Designing a minibinder against archemetzincin

The target is archemetzincin from a Spirochaetota bacterium.

Target sequence: MLWLKSALTDTLNCDVSLRDSISLPSEWYNSARGQYCGVDFLRALEHIPRKDYGPILGVADVNCYACGLNFVFGLADPYTGVALVALPRLRQSFYGLAEDEELFRQRALKEAVHELGHTLGLGHCTDTLCVMHFSNMLNDTDRKSANYCELCKRKIGVK

Starting binder sequence: MSEISEEQFKAIVKVFLEHAKGDEDFKEKLKEILASGAKDEKKREEYLKIRREYIRKKSKRREFYLVIFLKKGPLGILLVLI

Predicted starting complex, target first:
């Protein structure tokens, strides 16, 4: 995960602090679905101390769902400023295809920047090349850049 | 997602108030939300507006926190048969 920390630092022009890892409680696993509940991750993140109330991104290499959805690539809570990225479905190997590490890393970065955008107060953007454009499927993610567009940058005060 | 309860919302606002202690303008705005008798929807929208303004004002050199969740604990079980 050092690659994601470095990529976020460069893409967002920010400081990224790696905190202690959290062991997954078995009770977060829904055995009937074969998935973890993403909301439980957000609740755990809320309690981590933060200087300047900065956003927290959780990263989990497990298949996740959220209430009312069959799965999620990520999830954000704008009230508490925490977000999650779930990695398995971003891999080609999840779909029975040959693994592509570069594609996986680009997808993870884009999803991370997207969910962090929600924690910064951004909604979805109509610009299909903006990272804040809603991705219904991975093709949408692959099409967009990892960057906020100029309009979204102005909304959150980022150069 | 489900609407958050008034109790949960007040707890969230109180956490933010602790972060805003050194910023009198934001502190007063958050206290007004806690004291408000306005409808829940309007209070939540005003909170999100205040949060966006706070983050924008403080974010010249933002610090983001990254947390990795692990299926196994940070220590593997070392089987030492001594």
């Amino acid at each position: 995960m050092l690659w994601l920390k470095s990529a976020l630092t460069d893409t967002l022009n920010c400081d990224v602090s790696l905190r202690d890892s959290i062991s997954l409680p078995s009770e977060w696993y829904n055995s009937a679905r074969g998935q973890y509940c993403g909301v439980d991750f957000l609740r755990a993140l809320e309690h981590i101390p933060r200087k300047d109330y900065g956003p927290i991104l959780g990263v989990a290499d497990v298949n996740c769902y959220a209430c009312g959805l069959n799965f999620v690539f990520g999830l954000a809570d704008p009230y508490t400023g925490v977000a999650l990225v779930a990695l398995p479905r971003l891999r080609q190997s999840f779909y029975g295809l040959a693994e592509d590490e570069e594609l996986f890393r680009q997808r993870a970065l884009k999803e991370a920047v997207h969910e962090l955008g929600h924690t910064l107060g951004l909604g979805h953007c109509t610009d299909t090349l903006c990272v804040m454009h809603f991705s219904n499927m991975l093709n949408d993610t692959d099409r967009k850049s990892a960057n906020y567009c100029e309009l979204c940058k102005r909304k959150i005060g980022v150069k | 997602m489900s609407e958050i309860s008034e109790e949960q919302f007040k707890a969230i606002v109180k956490v933010f108030l602790e972060h805003a202690k050194g910023d009198e303008d934001f502190k007063e705005k958050l206290k007004e939300i806690l004291a408000s008798g306005a409808k829940d929807e309007k209070k939540r929208e005003e909170y999100l507006k205040i949060r966006r303004e706070y983050i924008r004002k403080k974010s010249k050199r933002r610090e983001f926190y990254l947390v990795i969740f692990l299926k196994k604990g940070p220590l593997g079980i070392l089987l030492v048969l001594i």

All the structures and binding effects we discuss come from computation, and none has been measured.

We begin with L48Y and I68R, and the predicted effect is strongly negative. In the parent, our best design so far, helical Leu48 rests against the target's Pro78 and Tyr79. Ile68, on the binder's strand, touches the target's Met1 and Val59. The variant cannot be placed reliably on the target. A bulky ring or a new charge may suit these nonpolar contacts poorly, but we cannot separate the two.

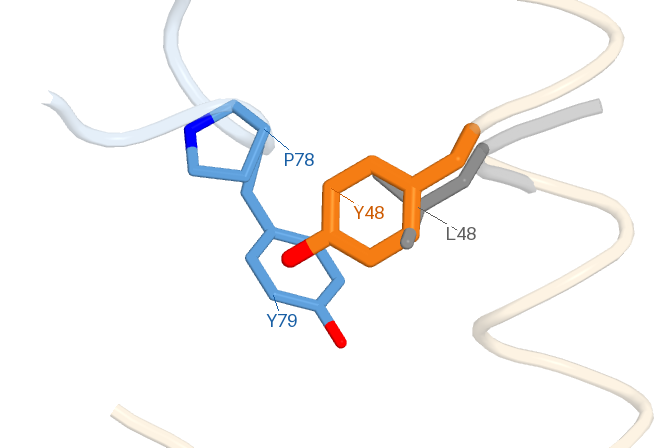
L48Y is overlaid on the parent's pose near the target's Pro78 and Tyr79, with the old side chain gray, the new one orange and target residues blue. In every panel, a dashed line is a polar contact in that particular model; the text follows the consensus of the predictions, so the two can differ.

Next come Y65L and F69W, which give a large predicted loss. Both sit on the strand. The parent's Tyr65 lies against target residues including Arg19 and Ile56, and hydrogen bonds to the target's Lys51 backbone. Its Phe69 nestles among the target's Ile22, Leu24, Trp28, Phe41 and Leu45. No dependable complex emerges. Leucine cannot make that side-chain bond, and tryptophan may be too big for the pocket.

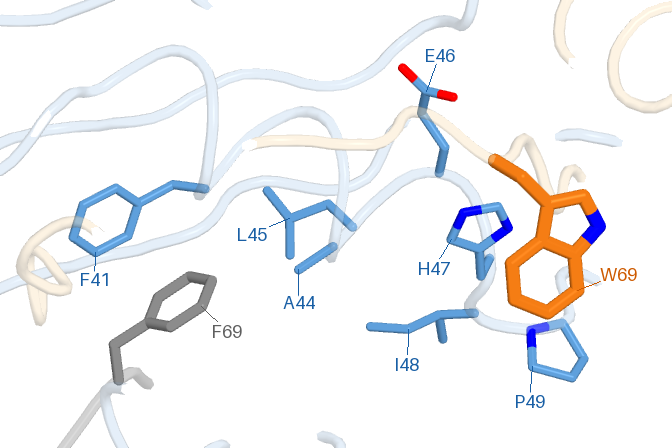
F69W is laid onto the parent's pose beside the target's Phe41, Ala44 and Leu45.

With M1I and Y47I, predicted binding is sharply reduced. The binder's Met1 only grazes the target's Val39, whereas its helical Tyr47 both leans on the target's Tyr79 and hydrogen bonds to that residue's backbone. The variant's position is uncertain, but losing the tyrosine seems the likelier cause, since isoleucine has neither ring nor hydroxyl.

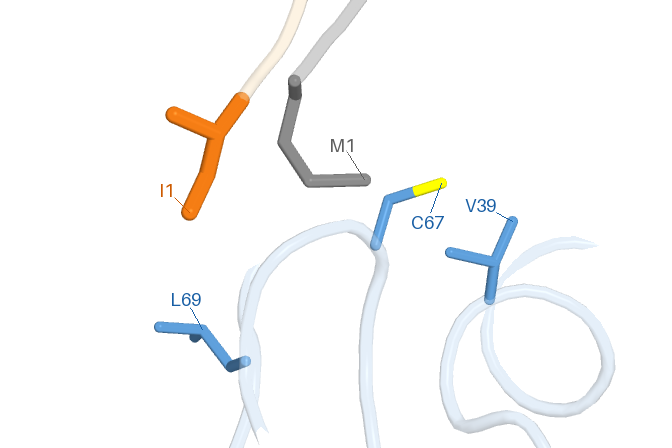
M1I is shown with the target's Val39, Cys67 and Leu69.

The variant carrying R51I and F64Q underperforms badly in silico. From its helix, the parent's Arg51 hydrogen bonds to the backbone of the target's Pro78 and Thr119, despite the like charge of the target's Arg50 nearby. Phe64, on the strand, occupies a hydrophobic patch that includes the target's Leu12, Leu116 and Leu120. We have no trustworthy new pose, but removing a hydrogen bond donor and burying an amide could each be costly.

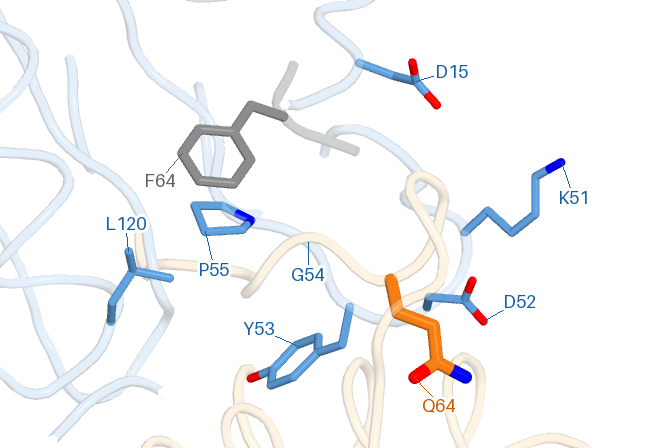
F64Q is superimposed on the parent's pose near the target's Asp15, Pro55 and Leu120.

Now take V15Y with G73R: the result is a large predicted loss. Val15, in the binder's first helix, touches the target's Tyr53, while Gly73 sits in a loop with no lasting target contact. The modelled binding arrangement becomes unreliable. Tyrosine might crowd its neighbor, or the loop might need glycine's flexibility, but the contacts do not settle it.

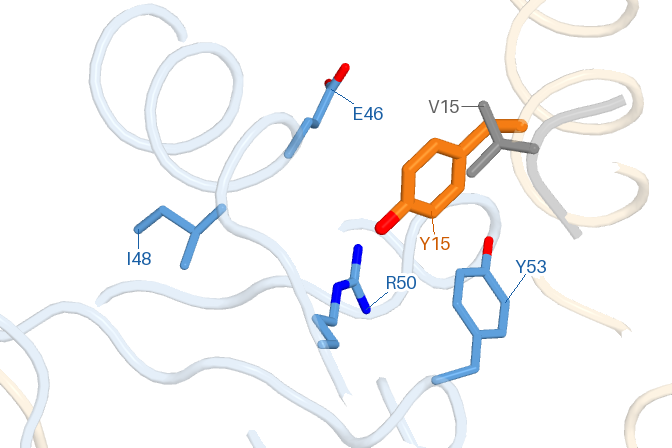
V15Y is placed on the parent's pose with the target's Ile48, Arg50 and Tyr53.

Pairing Y65L with I68L also has a strongly negative predicted effect. The binder gives up its Tyr65 hydroxyl and reshapes the side chain facing the target's Met1 and Val59, and no convincing pose results. Y65L has now appeared in two losses, which casts suspicion on it, although leucine also favors strands less than isoleucine does.

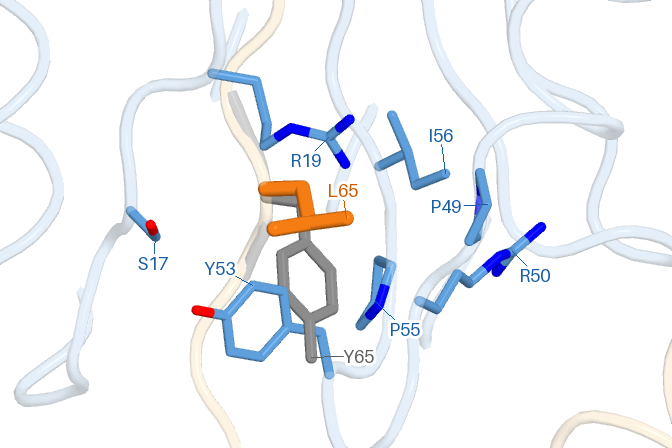
Y65L appears among the target's Ser17, Arg19, Arg50 and Ile56.

R56K and I82L together bring a predicted gain. The parent's helical Arg56 merely brushes the target's Lys155, Ile156 and Gly157. Lys56 settles against them and hydrogen bonds to the target's Arg154 backbone, perhaps because its slimmer tip fits this helix end better. At the binder's C-terminus, Leu82 reaches the target's Trp3, where isoleucine had no steady partner. Either could help, even though the binder's Arg61 and Arg62 lose their bonds to the target's Asp15. We carry both changes forward.

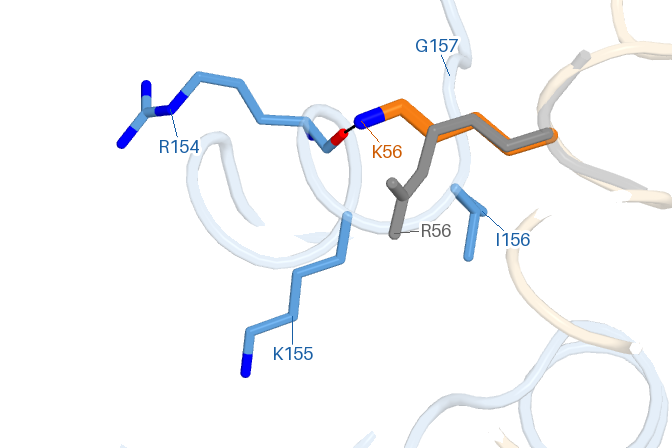
R56K is shown beside the target's Arg154, Lys155, Ile156 and Gly157.

On this new parent we try H19Y and L70A, and predicted binding is essentially unchanged. In the binder's first helix, Tyr19 keeps histidine's contacts with the target's Arg50 and Tyr53, but hydrogen bonds to the backbone of the former instead of the latter. Just past the strand, Ala70 loses leucine's contact with the target's Ser21 while keeping the backbone bonds to its Ile22 and Leu24. The changes may be harmless or may cancel, and neither is kept.

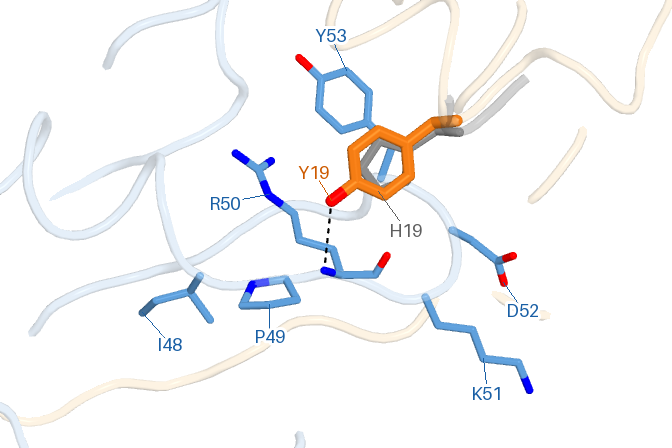
H19Y is drawn with the target's Arg50, Asp52 and Tyr53.

F9W with L66D produces a large predicted loss. The parent's Phe9, in the first helix, touches the target's Tyr79, and its strand residue Leu66 lies against the target's Lys5, Leu18 and Leu57. The variant finds no well-defined placement. Aspartate is a poor strand former and is costly to bury beside leucines, though the larger ring of tryptophan may contribute too.

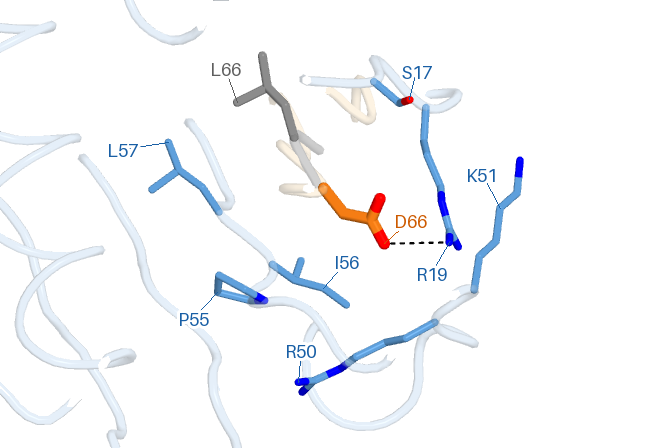
L66D is shown near the target's Ser17, Arg19 and Leu57.

For I12T and F69I, predicted binding is greatly reduced. The binder's helical Thr12 still touches the target's Tyr79 and Thr80, as isoleucine did. Ile69 keeps part of the phenylalanine's pocket but no longer reaches the target's Trp28, Leu45, Gly58 or Leu84. An underfilled pocket is a plausible explanation, though the more polar threonine may share the blame.

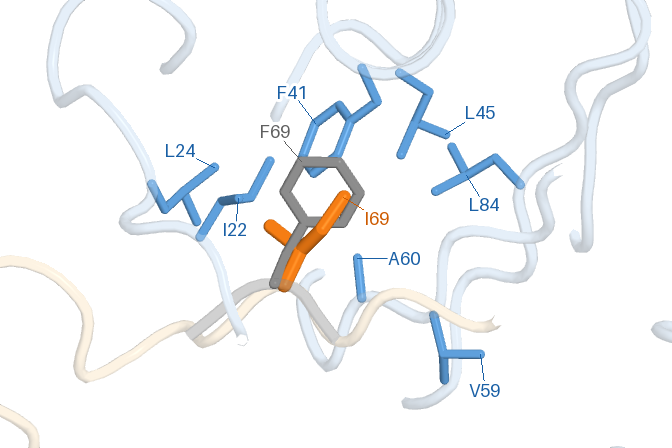
F69I sits among the target's Ile22, Leu24, Phe41 and Leu45.

The combination of L48Y's position changed instead to glutamine, L48Q, and F69Y underperforms heavily in silico. Both changes add polar groups at nonpolar contacts, one by the target's Pro78 and Tyr79 and the other in the pocket around its Phe41. The pose cannot be trusted. Larger, smaller and more polar replacements of the binder's Phe69 have all accompanied losses, suggesting a close fit, although none was tested alone.

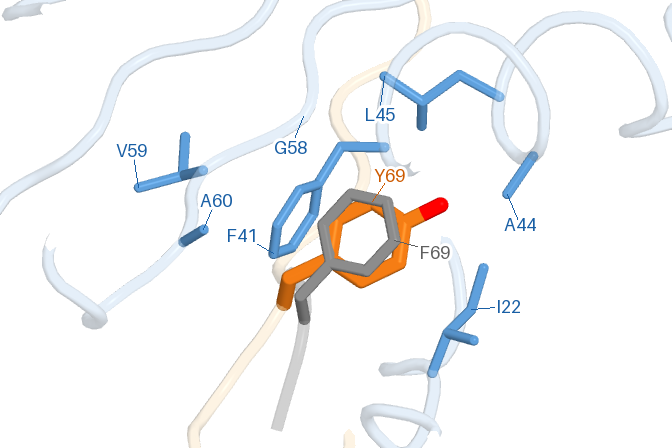
F69Y is shown with the target's Ile22, Phe41, Ala44 and Leu45.

H19Y returns, now with L66I, and this variant outperforms the parent in silico. The binder's Tyr19 again hydrogen bonds to the target's Arg50 backbone. Ile66 trades leucine's contact with the target's Leu57 for its Leu8 and Val16, while staying against its Lys5 and Leu18 and preserving the strand pairing. A hydrophobic, beta-branched residue should suit this strand. The earlier neutral result points toward L66I, but L70A clouds that comparison. Both changes join the parent.

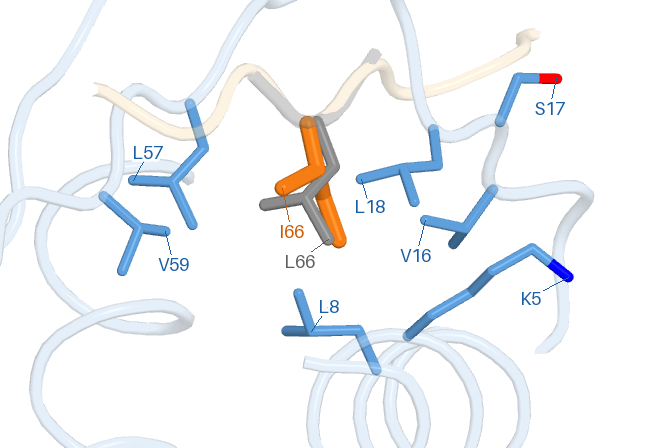
L66I is drawn with the target's Lys5, Leu8, Val16 and Leu18.

When we make E63L and L70M, the predicted effect is strongly negative. At the start of the binder's strand, Glu63 hydrogen bonds to the target's Ser17. Leu63 still touches the target's Asp15 but cannot make that bond. Met70 reproduces leucine's contacts, so the missing polar interaction is the more obvious suspect.

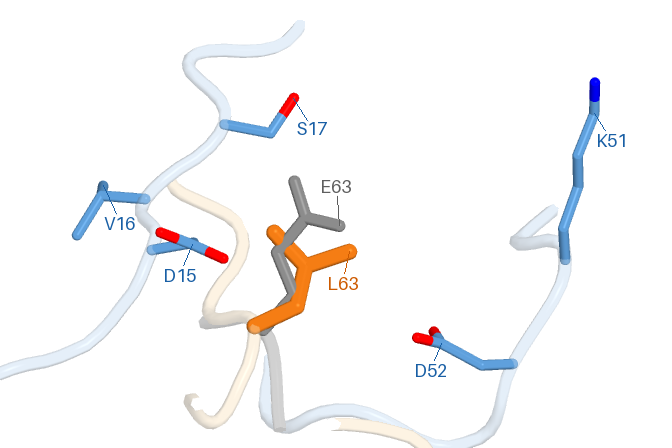
E63L is shown beside the target's Asp15, Val16 and Ser17.

A large predicted loss follows from Y19R and E63F. The binder's Arg19 gives up the hydrogen bond to the target's Arg50 backbone and brings a positive charge close to that arginine. Phe63 touches the target's Asp15 and Asp52 but loses the bond to its Ser17. Charge repulsion and a nonpolar ring among acidic groups could both count against this variant.

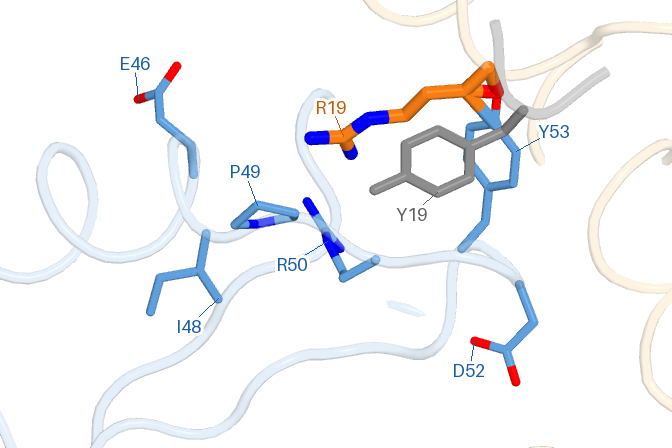
Y19R appears with the target's Arg50, Asp52 and Tyr53.

With Y54R and Y65E, predicted binding is again much reduced. The parent's helical Tyr54 touches the target's Asp52, whereas Arg54 finds no steady partner. Glu65 keeps the strand pairing and forms a salt bridge with the target's Arg19, but loses the bond to the target's Lys51 backbone and several of tyrosine's contacts. The binder's Glu63 also lets go of the target's Ser17. A new salt bridge apparently does not make up for these losses.

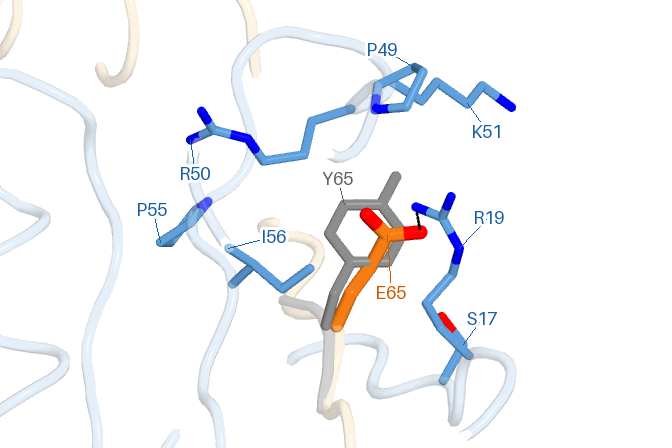
Y65E is shown among the target's Ser17, Arg19, Lys51 and Ile56.

F64I and I68Q yield a predicted gain. The binder's Ile64 remains against the target's Cys14, Pro55 and Leu116, though it no longer reaches its Leu12 or Leu120. Gln68 keeps isoleucine's contact with the target's Met1, and both positions retain their backbone hydrogen bonds. The contacts do not readily explain the gain. Isoleucine may favor the strand while keeping the patch hydrophobic, as F64Q would not, and position 68 may be exposed enough to accept an amide. We keep both changes.

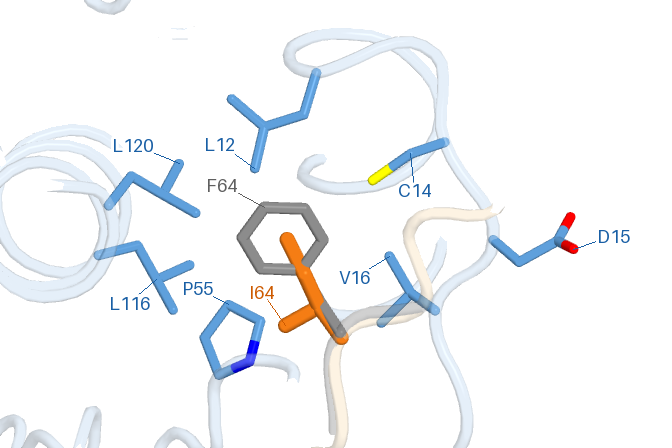
F64I is drawn with the target's Leu12, Cys14, Pro55, Leu116 and Leu120.

Introducing E63T and L70A gives a large predicted loss. The binder's Thr63 touches the target's Asp15 and Val16 and makes a backbone hydrogen bond to its Asp52, but the Ser17 bond disappears. Ala70 again loses contact with the target's Ser21. Since L70A earlier appeared in a neutral variant, and every replacement of Glu63 accompanies a loss, the glutamate probably matters. The parent stands.

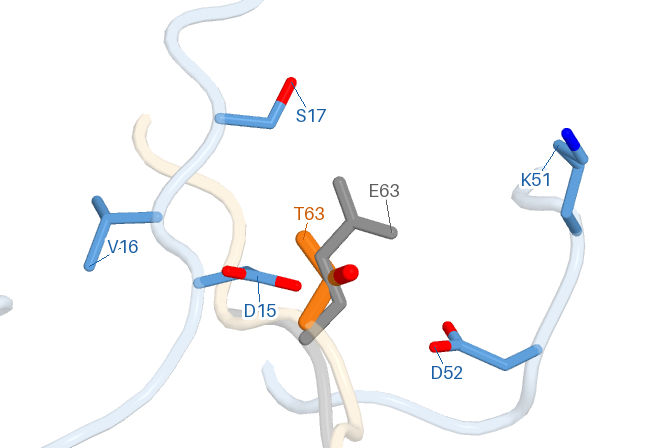
E63T is shown near the target's Asp15, Ser17 and Asp52.

Our best design therefore carries H19Y, R56K, F64I, L66I, I68Q and I82L. Its interface is modelled with confidence, and it far outperforms the starting binder in silico.

Final binder sequence: MSEISEEQFKAIVKVFLEYAKGDEDFKEKLKEILASGAKDEKKREEYLKIRREYIKKKSKRREIYIVQFLKKGPLGILLVLL

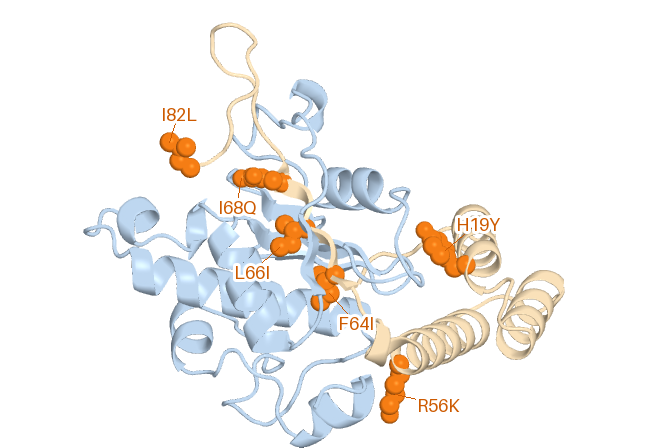
The whole final complex shows the target in pale blue, the binder in pale orange and the side chains that differ from the start as orange spheres.

So what does this target want? The predictions favor a binder strand, residues 63 to 69, whose backbone pairs with the target's Asp15 to Ile22 on one side and its Pro55 to Val59 on the other. Along it, they favor glutamate at 63 for the target's Ser17, hydrophobic beta-branched residues at 64 and 66, tyrosine at 65 for both its ring and its hydroxyl, and phenylalanine in the pocket at 69. Position 68 accepts glutamine.

On the binder's helices, they favor keeping Tyr47 and Leu48 against the target's Tyr79, with Arg51 and Lys56 donating hydrogen bonds to the target's backbone, and tyrosine fits at 19. They argue against polar or charged groups at 48, 64 and 66, resizing Phe69, placing a new positive charge beside the target's Arg50, and giving up the hydrogen bonds of Glu63 or Tyr65. Because every change came with a partner, these preferences for individual positions remain inferences.